The target was an HTH luxR-type domain-containing protein from Phyllobacteriaceae.

Target sequence: MARFDSNFHDVTEDIHAVASPADAADLLNTIVKSYGLETAAFLTVRPVYEEPSKPFYVTTYSPDWVKRYIEKDFFDIDPVLRYGLRAVKLVDWKEIDLSDKPVRTFFGEAREHGVGKHGVTFPVRGVDGDRGILTVTSNENAAAWQTFLKSEVRDFQHLAGEFHNAIGRIQGRLRHPTVCSDREIECLKWYARGEKVKRTAEILSLSPRTVRFHLDLARAKLGAKSLAHAVAIAAERGLFFQRLF

Starting minibinder: MTRIFKISDDMYLVAEIFPNENGKPKYAILLRKNGNIVMFQPGDADDYEDELEYFLEMLESLGFDYEEIL

A model of the two together, with the target as the first chain:
Amino acid sequence: MARFDSNFHDVTEDIHAVASPADAADLLNTIVKSYGLETAAFLTVRPVYEEPSKPFYVTTYSPDWVKRYIEKDFFDIDPVLRYGLRAVKLVDWKEIDLSDKPVRTFFGEAREHGVGKHGVTFPVRGVDGDRGILTVTSNENAAAWQTFLKSEVRDFQHLAGEFHNAIGRIQGRLRHPTVCSDREIECLKWYARGEKVKRTAEILSLSPRTVRFHLDLARAKLGAKSLAHAVAIAAERGLFFQRLF
Amino acid sequence: MTRIFKISDDMYLVAEIFPNENGKPKYAILLRKNGNIVMFQPGDADDYEDELEYFLEMLESLGFDYEEIL
Repeated sequence: MARFDSNFHDVTEDIHAVASPADAADLLNTIVKSYGLETAAFLTVRPVYEEPSKPFYVTTYSPDWVKRYIEKDFFDIDPVLRYGLRAVKLVDWKEIDLSDKPVRTFFGEAREHGVGKHGVTFPVRGVDGDRGILTVTSNENAAAWQTFLKSEVRDFQHLAGEFHNAIGRIQGRLRHPTVCSDREIECLKWYARGEKVKRTAEILSLSPRTVRFHLDLARAKLGAKSLAHAVAIAAERGLFFQRLF
Repeated sequence: MTRIFKISDDMYLVAEIFPNENGKPKYAILLRKNGNIVMFQPGDADDYEDELEYFLEMLESLGFDYEEIL
């Protein structure tokens, strides 16, 4: 069968070779064809405290659906995004609450523009606080859709992570690790806990001047406009987990 | 208003204004390939110049040349 003749390993290798958004979209189209799906899309959203914080889409959607989506400002009401960006496990679209009229209108317009009637969304959380979702849709009957869910969702959750890494590489996020020193992170961590410079200095056996120096250097290395901003960036990037003590 | 950056014979970065039924006009940055939209990022008119610069810098970092044609 053409769908099962596709090697999951081969798709994973193709993701590693993705070098542009166009390459990523081409791979999504290949996945749609290989699995008998209707559409696929990958969305990533940057951390709130790092600019820019706009959604970034790579899709197989028709140009008409993309234009309609933007014109109607559907990003603000899209239930797939609301559930998917907050989820830690896949979101089967059948479980999305349809009691709101705007939600029903959204899905109605999506179907009119070629989005499948069945869908599943695979969330990913990035190491730097960014979030991503991979969505695939189908017009197959309910039995065929249940077969897909049973056999493919584990592989698709893995693909979602691989797409997230590929898009992060394209956007340069994976090649911008922090260079904050251990002492800089320690000082920032105590500041984030609400400690004053004098108390932090006592805790770490440093002078207050040395603590202020480390805090200012951490702020500068993180590209922050203030220490509060630096704390927000460090927390989103998980830098405080590197220093559990 | 629309600005178009040719990357190749079949690929363009497009900065385009879309009407917004619920508010201020929206800008979108789109990557078009062979008549399809393969990537897009919507944004507010206030962010237009910064967002366009970001995407042009992304193209440069990926090794693409481009020329504004509109």

Every structure and outcome here was computed from predictions of the binding interface, not measured.

## Step 1: Three hydrophobic swaps

We begin with valine in place of the binder's Phe18, phenylalanine in place of Ile37 and isoleucine in place of Val38. This design ranked far below the start and was dropped. Position 18 still touched the target's Ile70, 37 its Pro63 and Val66, and 38 its Ala22, Ala25 and Thr59, so the contacts don't explain the fall.

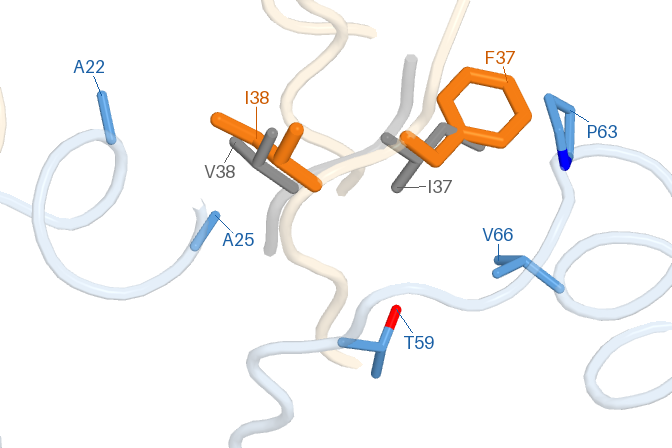
Binder mutations Val38Ile and Ile37Phe by target Ala22, Ala25, Pro63 and Val66, with old side chains gray, new ones orange and the target blue. Each close-up shows one of several predicted models, with close polar atoms joined by dashes; the text counts only contacts that most of the models share.

## Step 2: The fourth strand

Next came tyrosine in place of the binder's Phe40, valine in place of Pro42 and methionine in place of Phe55. Predicted binding was reduced. Tyr40 kept the backbone hydrogen bond to target Tyr57 but lost target Ile70, which Val42 picked up while leaving target Pro55. Met55 still met target Phe56. An added hydroxyl may sit poorly in the largely nonpolar site around position 40.

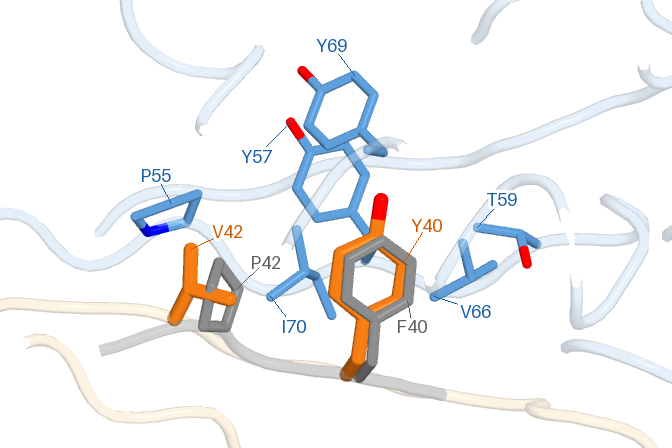
Binder mutations Phe40Tyr and Pro42Val with target Pro55, Tyr57, Val66 and Ile70.

## Step 3: Larger side chains

With arginine in place of Asn20, leucine in place of Asn36 and tryptophan in place of Met58, the binder scored far below the start. Yet Arg20 formed a salt bridge with target Asp73, Leu36 met target Pro63, and Trp58 spread from target Ile170 to Pro21, Phe56 and Gln171. Extra contacts were no guarantee; perhaps the tryptophan was too bulky.

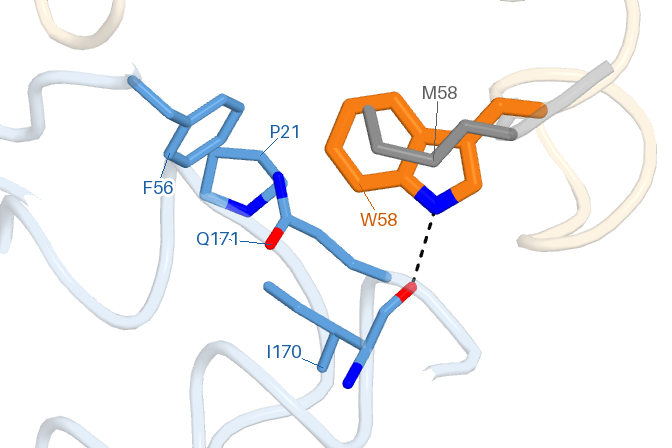
Binder mutation Met58Trp with target Pro21, Phe56, Ile170 and Gln171.

## Step 4: Two rings and an amide

The binder then received tryptophan in place of Arg32, phenylalanine in place of Pro42 and asparagine in place of Leu62. It ranked higher, and all three mutations were carried forward. Trp32 removed a positive charge beside target Lys67 and lay against that residue and Pro63. Where proline had touched only target Pro55, Phe42 reached the target's Tyr57, Tyr69, Ile70, Asp73 and Phe75, a largely aromatic patch suited to a ring. Asn62 added a hydrogen bond to the backbone of target Ile170. Any of these could have helped.

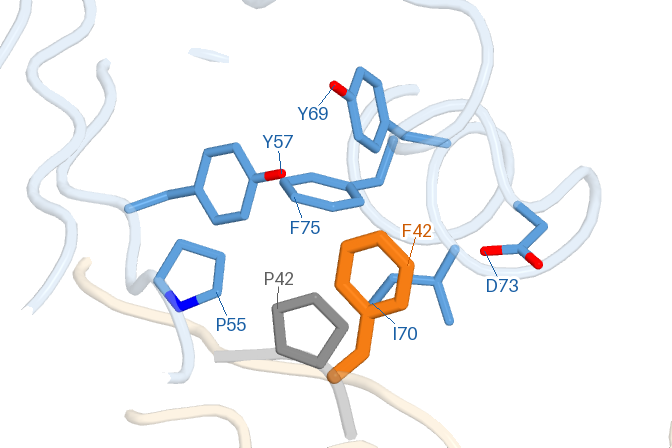
Binder mutation Pro42Phe with target Tyr57, Tyr69, Ile70, Asp73 and Phe75.

## Step 5: Polar substitutions

Threonine in place of the binder's Ile37, arginine in place of Tyr54 and glutamate in place of Phe64 were predicted to be severely damaging. Thr37 hydrogen-bonded to target Thr59 but lost target Pro63, and Glu64 only grazed target Ser20, where the ring had rested. Arg54 paired with target Glu51 but sat near the like-charged target Arg46. Lost packing and repulsion were both plausible costs.

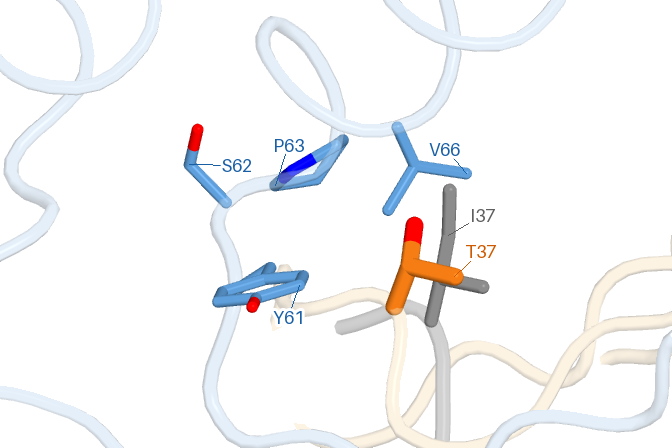
Binder mutation Ile37Thr with target Tyr61, Pro63 and Val66.

## Step 6: Strand and helix

Now consider tyrosine in place of the binder's Phe18, leucine in place of Glu51 and phenylalanine in place of Met58. The combination underperformed in silico. Tyr18 nearly lost target Ile70, and Leu51 gave up a salt bridge to target Arg46. Phe58 added target Pro21 and Phe56, as tryptophan had, again without an overall benefit.

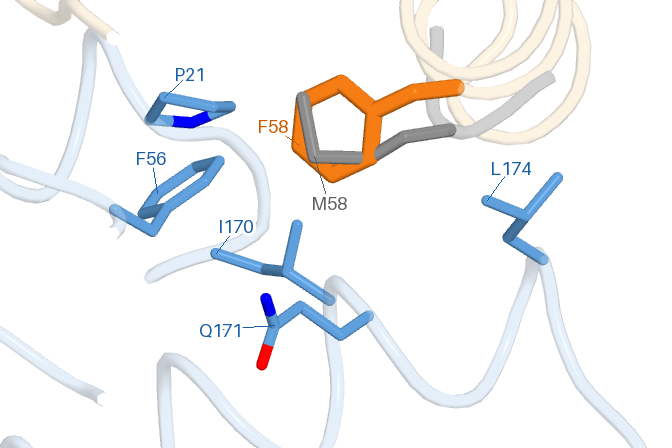
Binder mutation Met58Phe with target Pro21, Phe56, Ile170 and Gln171.

## Step 7: Along the helix

Tyrosine in place of the binder's Glu51, tryptophan in place of Tyr54 and glutamine in place of Asn62 scored below the best design so far. Tyr51 traded the salt bridge with target Arg46 for hydrogen bonds to target Glu51 and Ser53, while Trp54 reached target Pro52, Phe56 and Gln171. Gln62 kept its hydrogen bond to target Ile170 but no longer nestled against it. Those losses may have outweighed the gains.

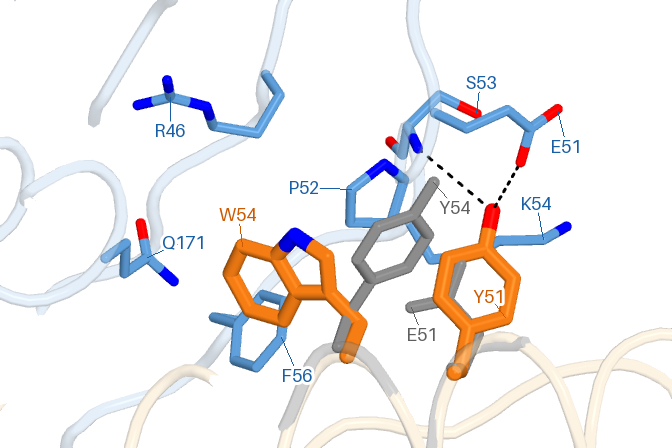
Binder mutations Glu51Tyr and Tyr54Trp with target Arg46, Glu51, Pro52, Phe56 and Gln171.

## Step 8: Loop and strand

This step put tyrosine in place of the binder's Asn22, alanine in place of Val38 and threonine in place of Gln41. Predicted binding was improved, making this the best design so far. Tyr22 brushed target Lys72 and Asp73, and Ala38 sat only lightly against target Ala22, Ala25 and their neighbours. Thr41 exchanged packing on target Lys54 and Phe56 for a hydrogen bond to the backbone of target Pro55. Elsewhere, binder Asn20 and Glu21 gained hydrogen bonds to target Asp73 and Glu71, respectively. Smaller strand side chains may have let the binder settle differently.

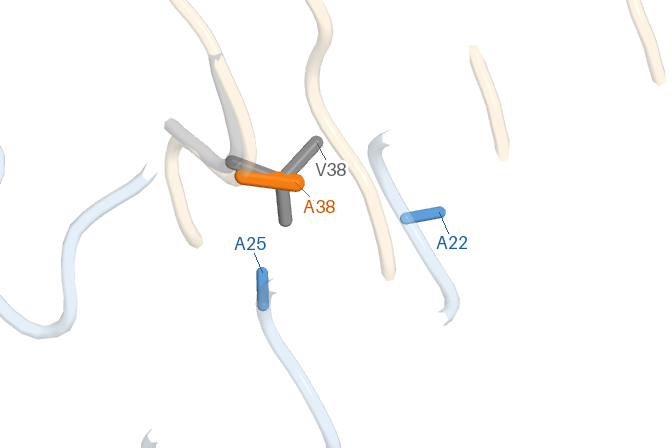
Binder mutation Val38Ala with target Ala22 and Ala25.

## Step 9: The helix end and a loop

The binder with arginine in place of Tyr22, aspartate in place of Ser61 and phenylalanine in place of Asn62 ranked lower. Arg22 had no stable partner, and Asp61 lost serine's contact with target Arg173. Phe62 touched target Ala19 and Ile170, but its ring could not supply asparagine's hydrogen bond, a possible cost.

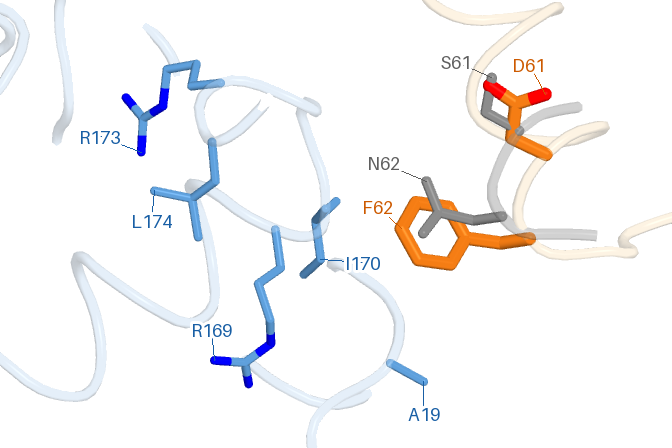
Binder mutations Asn62Phe and Ser61Asp with target Ala19, Ile170 and Arg173.

## Step 10: Acids and a hydroxyl

Aspartate in place of the binder's Glu21, glutamate in place of Lys33 and serine in place of Ala38 sharply reduced predicted binding. The likeliest cause was the charge reversal, which turned a salt bridge with target Asp26 into a meeting of two acids. But Asp21 also lost target Glu71 and Lys72, and Ser38, though backbone-bonded to target Thr59, brought a hydroxyl near the target's alanines.

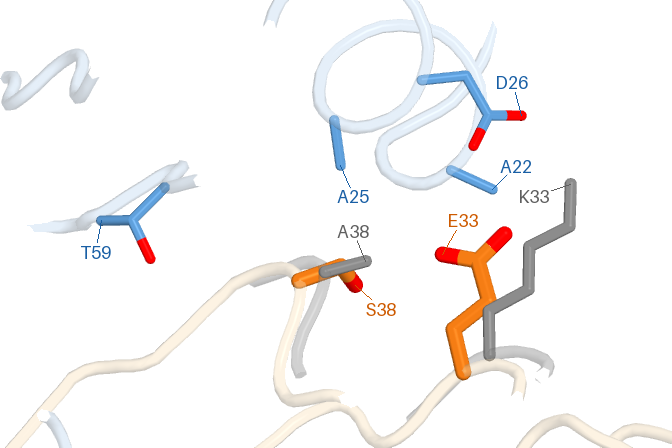
Binder mutations Ala38Ser and Lys33Glu with target Ala22, Ala25, Asp26 and Thr59.

## Step 11: Charged side chains

Here we had arginine in place of the binder's Lys24, aspartate in place of Glu51 and lysine in place of Tyr54. Predicted binding was essentially unchanged, and the mutations were not kept. Position 24 stayed out of contact. Asp51 formed a salt bridge with target Lys54, and binder Lys54 another with target Glu51, giving up tyrosine's contacts with target Arg46 and Leu174. The new ion pairs may only have offset the lost packing.

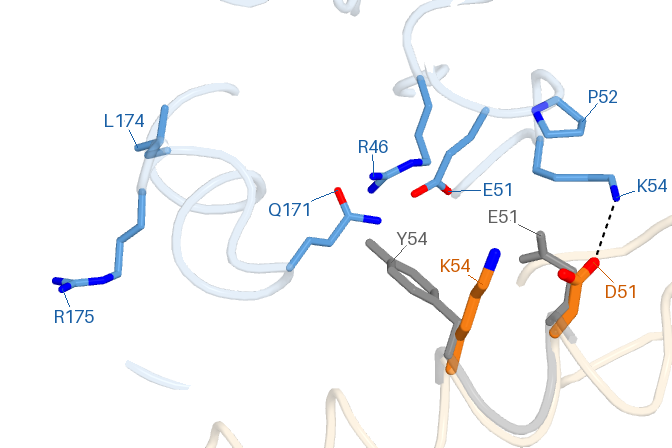
Binder mutations Tyr54Lys and Glu51Asp with target Arg46, Glu51, Lys54 and Leu174.

## Step 12: Aliphatic side chains and a lysine

Lysine in place of the binder's Glu21, isoleucine in place of Ala38 and leucine in place of Phe40 underperformed in silico. Lys21 lost the backbone hydrogen bond to target Glu71, while Ile38 pressed against target Ala22 and Ala25. Leu40 held target Tyr57 but lost Thr59, Val66 and Ile70, suggesting that it was too small for the ring's site.

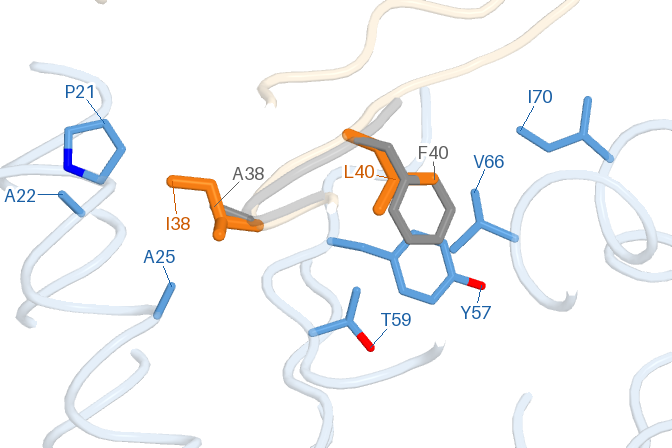
Binder mutations Phe40Leu and Ala38Ile with target Ala22, Ala25, Tyr57, Val66 and Ile70.

## Step 13: Positions 42, 51 and 54

Isoleucine in place of the binder's Phe42, serine in place of Glu51 and phenylalanine in place of Tyr54 were predicted to be tolerated, scoring about level without being adopted. Ile42 lost target Pro55 and Tyr69 but retained Tyr57, Ile70 and Phe75, perhaps enough of that patch. Ser51 let go of target Pro52, and Phe54 moved onto target Phe56 and Gln171, which may have compensated.

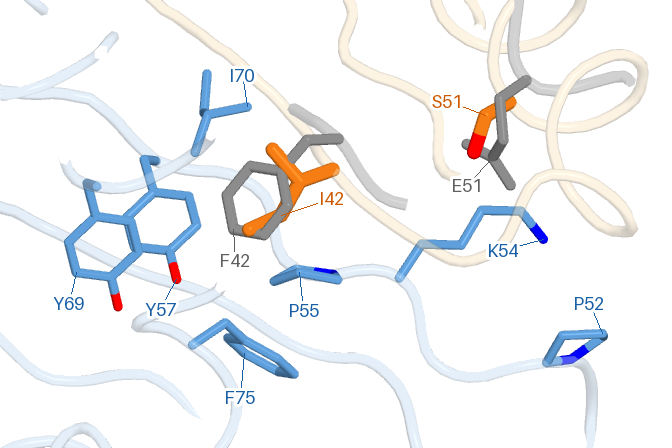
Binder mutations Phe42Ile and Glu51Ser with target Pro52, Lys54, Tyr57, Ile70 and Phe75.

## Step 14: Methionine and aromatics

With methionine in place of Glu21, tryptophan in place of Tyr27 and phenylalanine in place of Met39, the binder ranked lower. Met21 and Phe39 kept their predecessors' partners. Trp27 leaned on target Lys54, while binder Asp47 stopped packing against that lysine. Beyond this possible competition, the contacts offered little explanation.

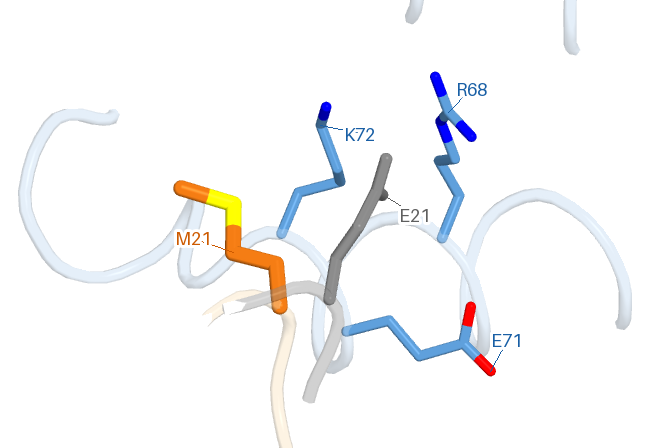
Binder mutation Glu21Met with target Arg68, Glu71 and Lys72.

## Step 15: Smaller side chains

Then came alanine in place of the binder's Glu21, asparagine in place of Tyr54 and isoleucine in place of Phe55. This outperformed the best design so far in silico and replaced it. Ala21 kept the backbone hydrogen bond to target Glu71 and now rested on that residue rather than Lys72. Asn54 lost touch with the target, and Ile55 still met target Phe56. Binder Ala28 and Met39 regained target Ile70 and Val58, respectively, hinting at a closer fit, though step 13 had restored both without gain.

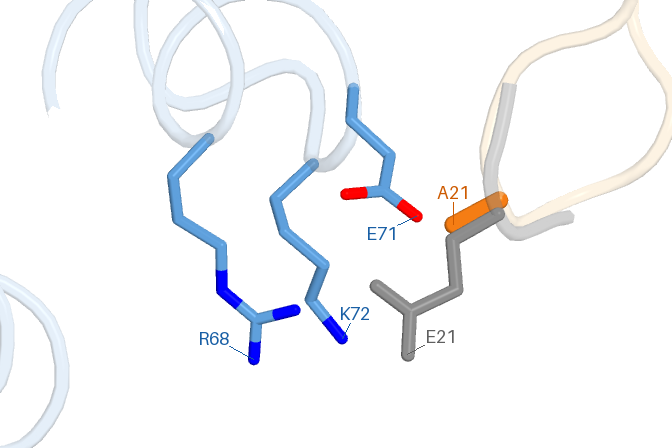
Binder mutation Glu21Ala with target Arg68, Glu71 and Lys72.

## Step 16: Positions 21, 42 and 47

Histidine in place of the binder's Ala21, valine in place of Phe42 and alanine in place of Asp47 scored below the best design so far. His21 lost target Glu71, and Ala47 could not form the salt bridge with target Lys54. Val42 kept only target Ile70 and Phe75, missing the Tyr57 that isoleucine had reached. Each loss could have contributed.

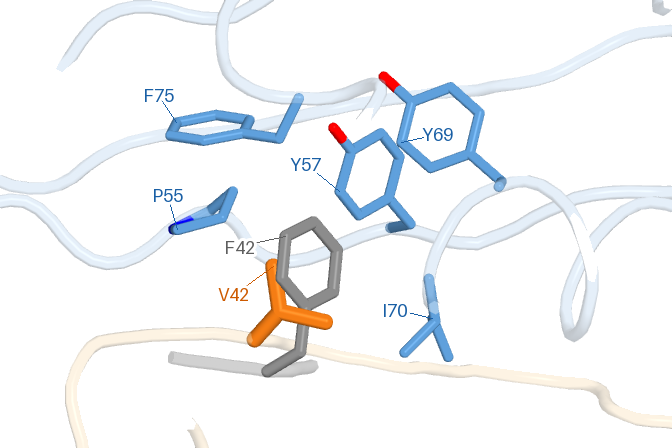
Binder mutation Phe42Val with target Pro55, Tyr57, Tyr69, Ile70 and Phe75.

## What the predictions favored

The best design overall came from step 15, combining its mutations with those of steps 4 and 8. It ranked far above the start, with a confidently predicted interface.

Final sequence: MTRIFKISDDMYLVAEIFPNAYGKPKYAILLWKNGNIAMFTFGDADDYEDELENILEMLESNGFDYEEIL

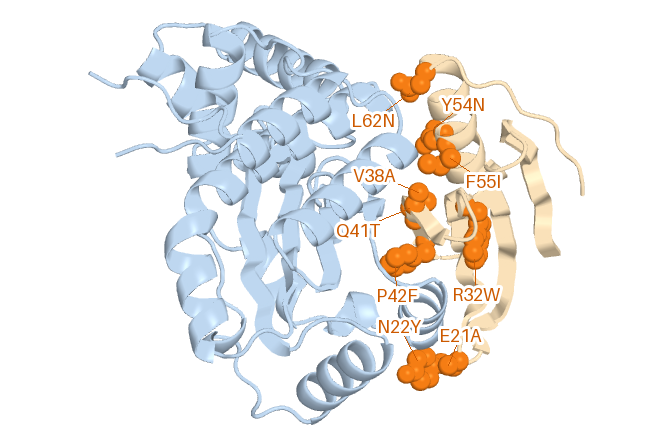
The final complex, with the target pale blue, the binder pale orange and side chains that differ from the start as orange spheres.

Since mutations always came in groups, these preferences are inferences. The predictions favored a binder strand paired with the target's Tyr57 and Thr59 through the backbones of positions 40 and 38. Along it, they favored isoleucine at 37, a small nonpolar residue at 38, phenylalanine at 40, and threonine at 41 bonding to target Pro55. Position 42 suited a sizeable hydrophobe facing target Tyr57, Ile70 and Phe75: phenylalanine was retained, and isoleucine appeared tolerable.

Around that strand, the favored binder had Phe18 on target Ile70, Ala21 beside target Glu71, Trp32 against target Lys67, Met58 near target Phe56, and Asn62 bonding to target Ile170. Its Lys26, Lys33 and Asp47 complemented the target's Asp73, Asp26 and Lys54, respectively. Binder position 54 needed no contact at all.

The predictions argued against an acid facing target Asp26, rings at binder position 58, valine at 42, and replacing Ile37 or Phe40. Above all, they gave no reason to add bulk merely to touch more of the target.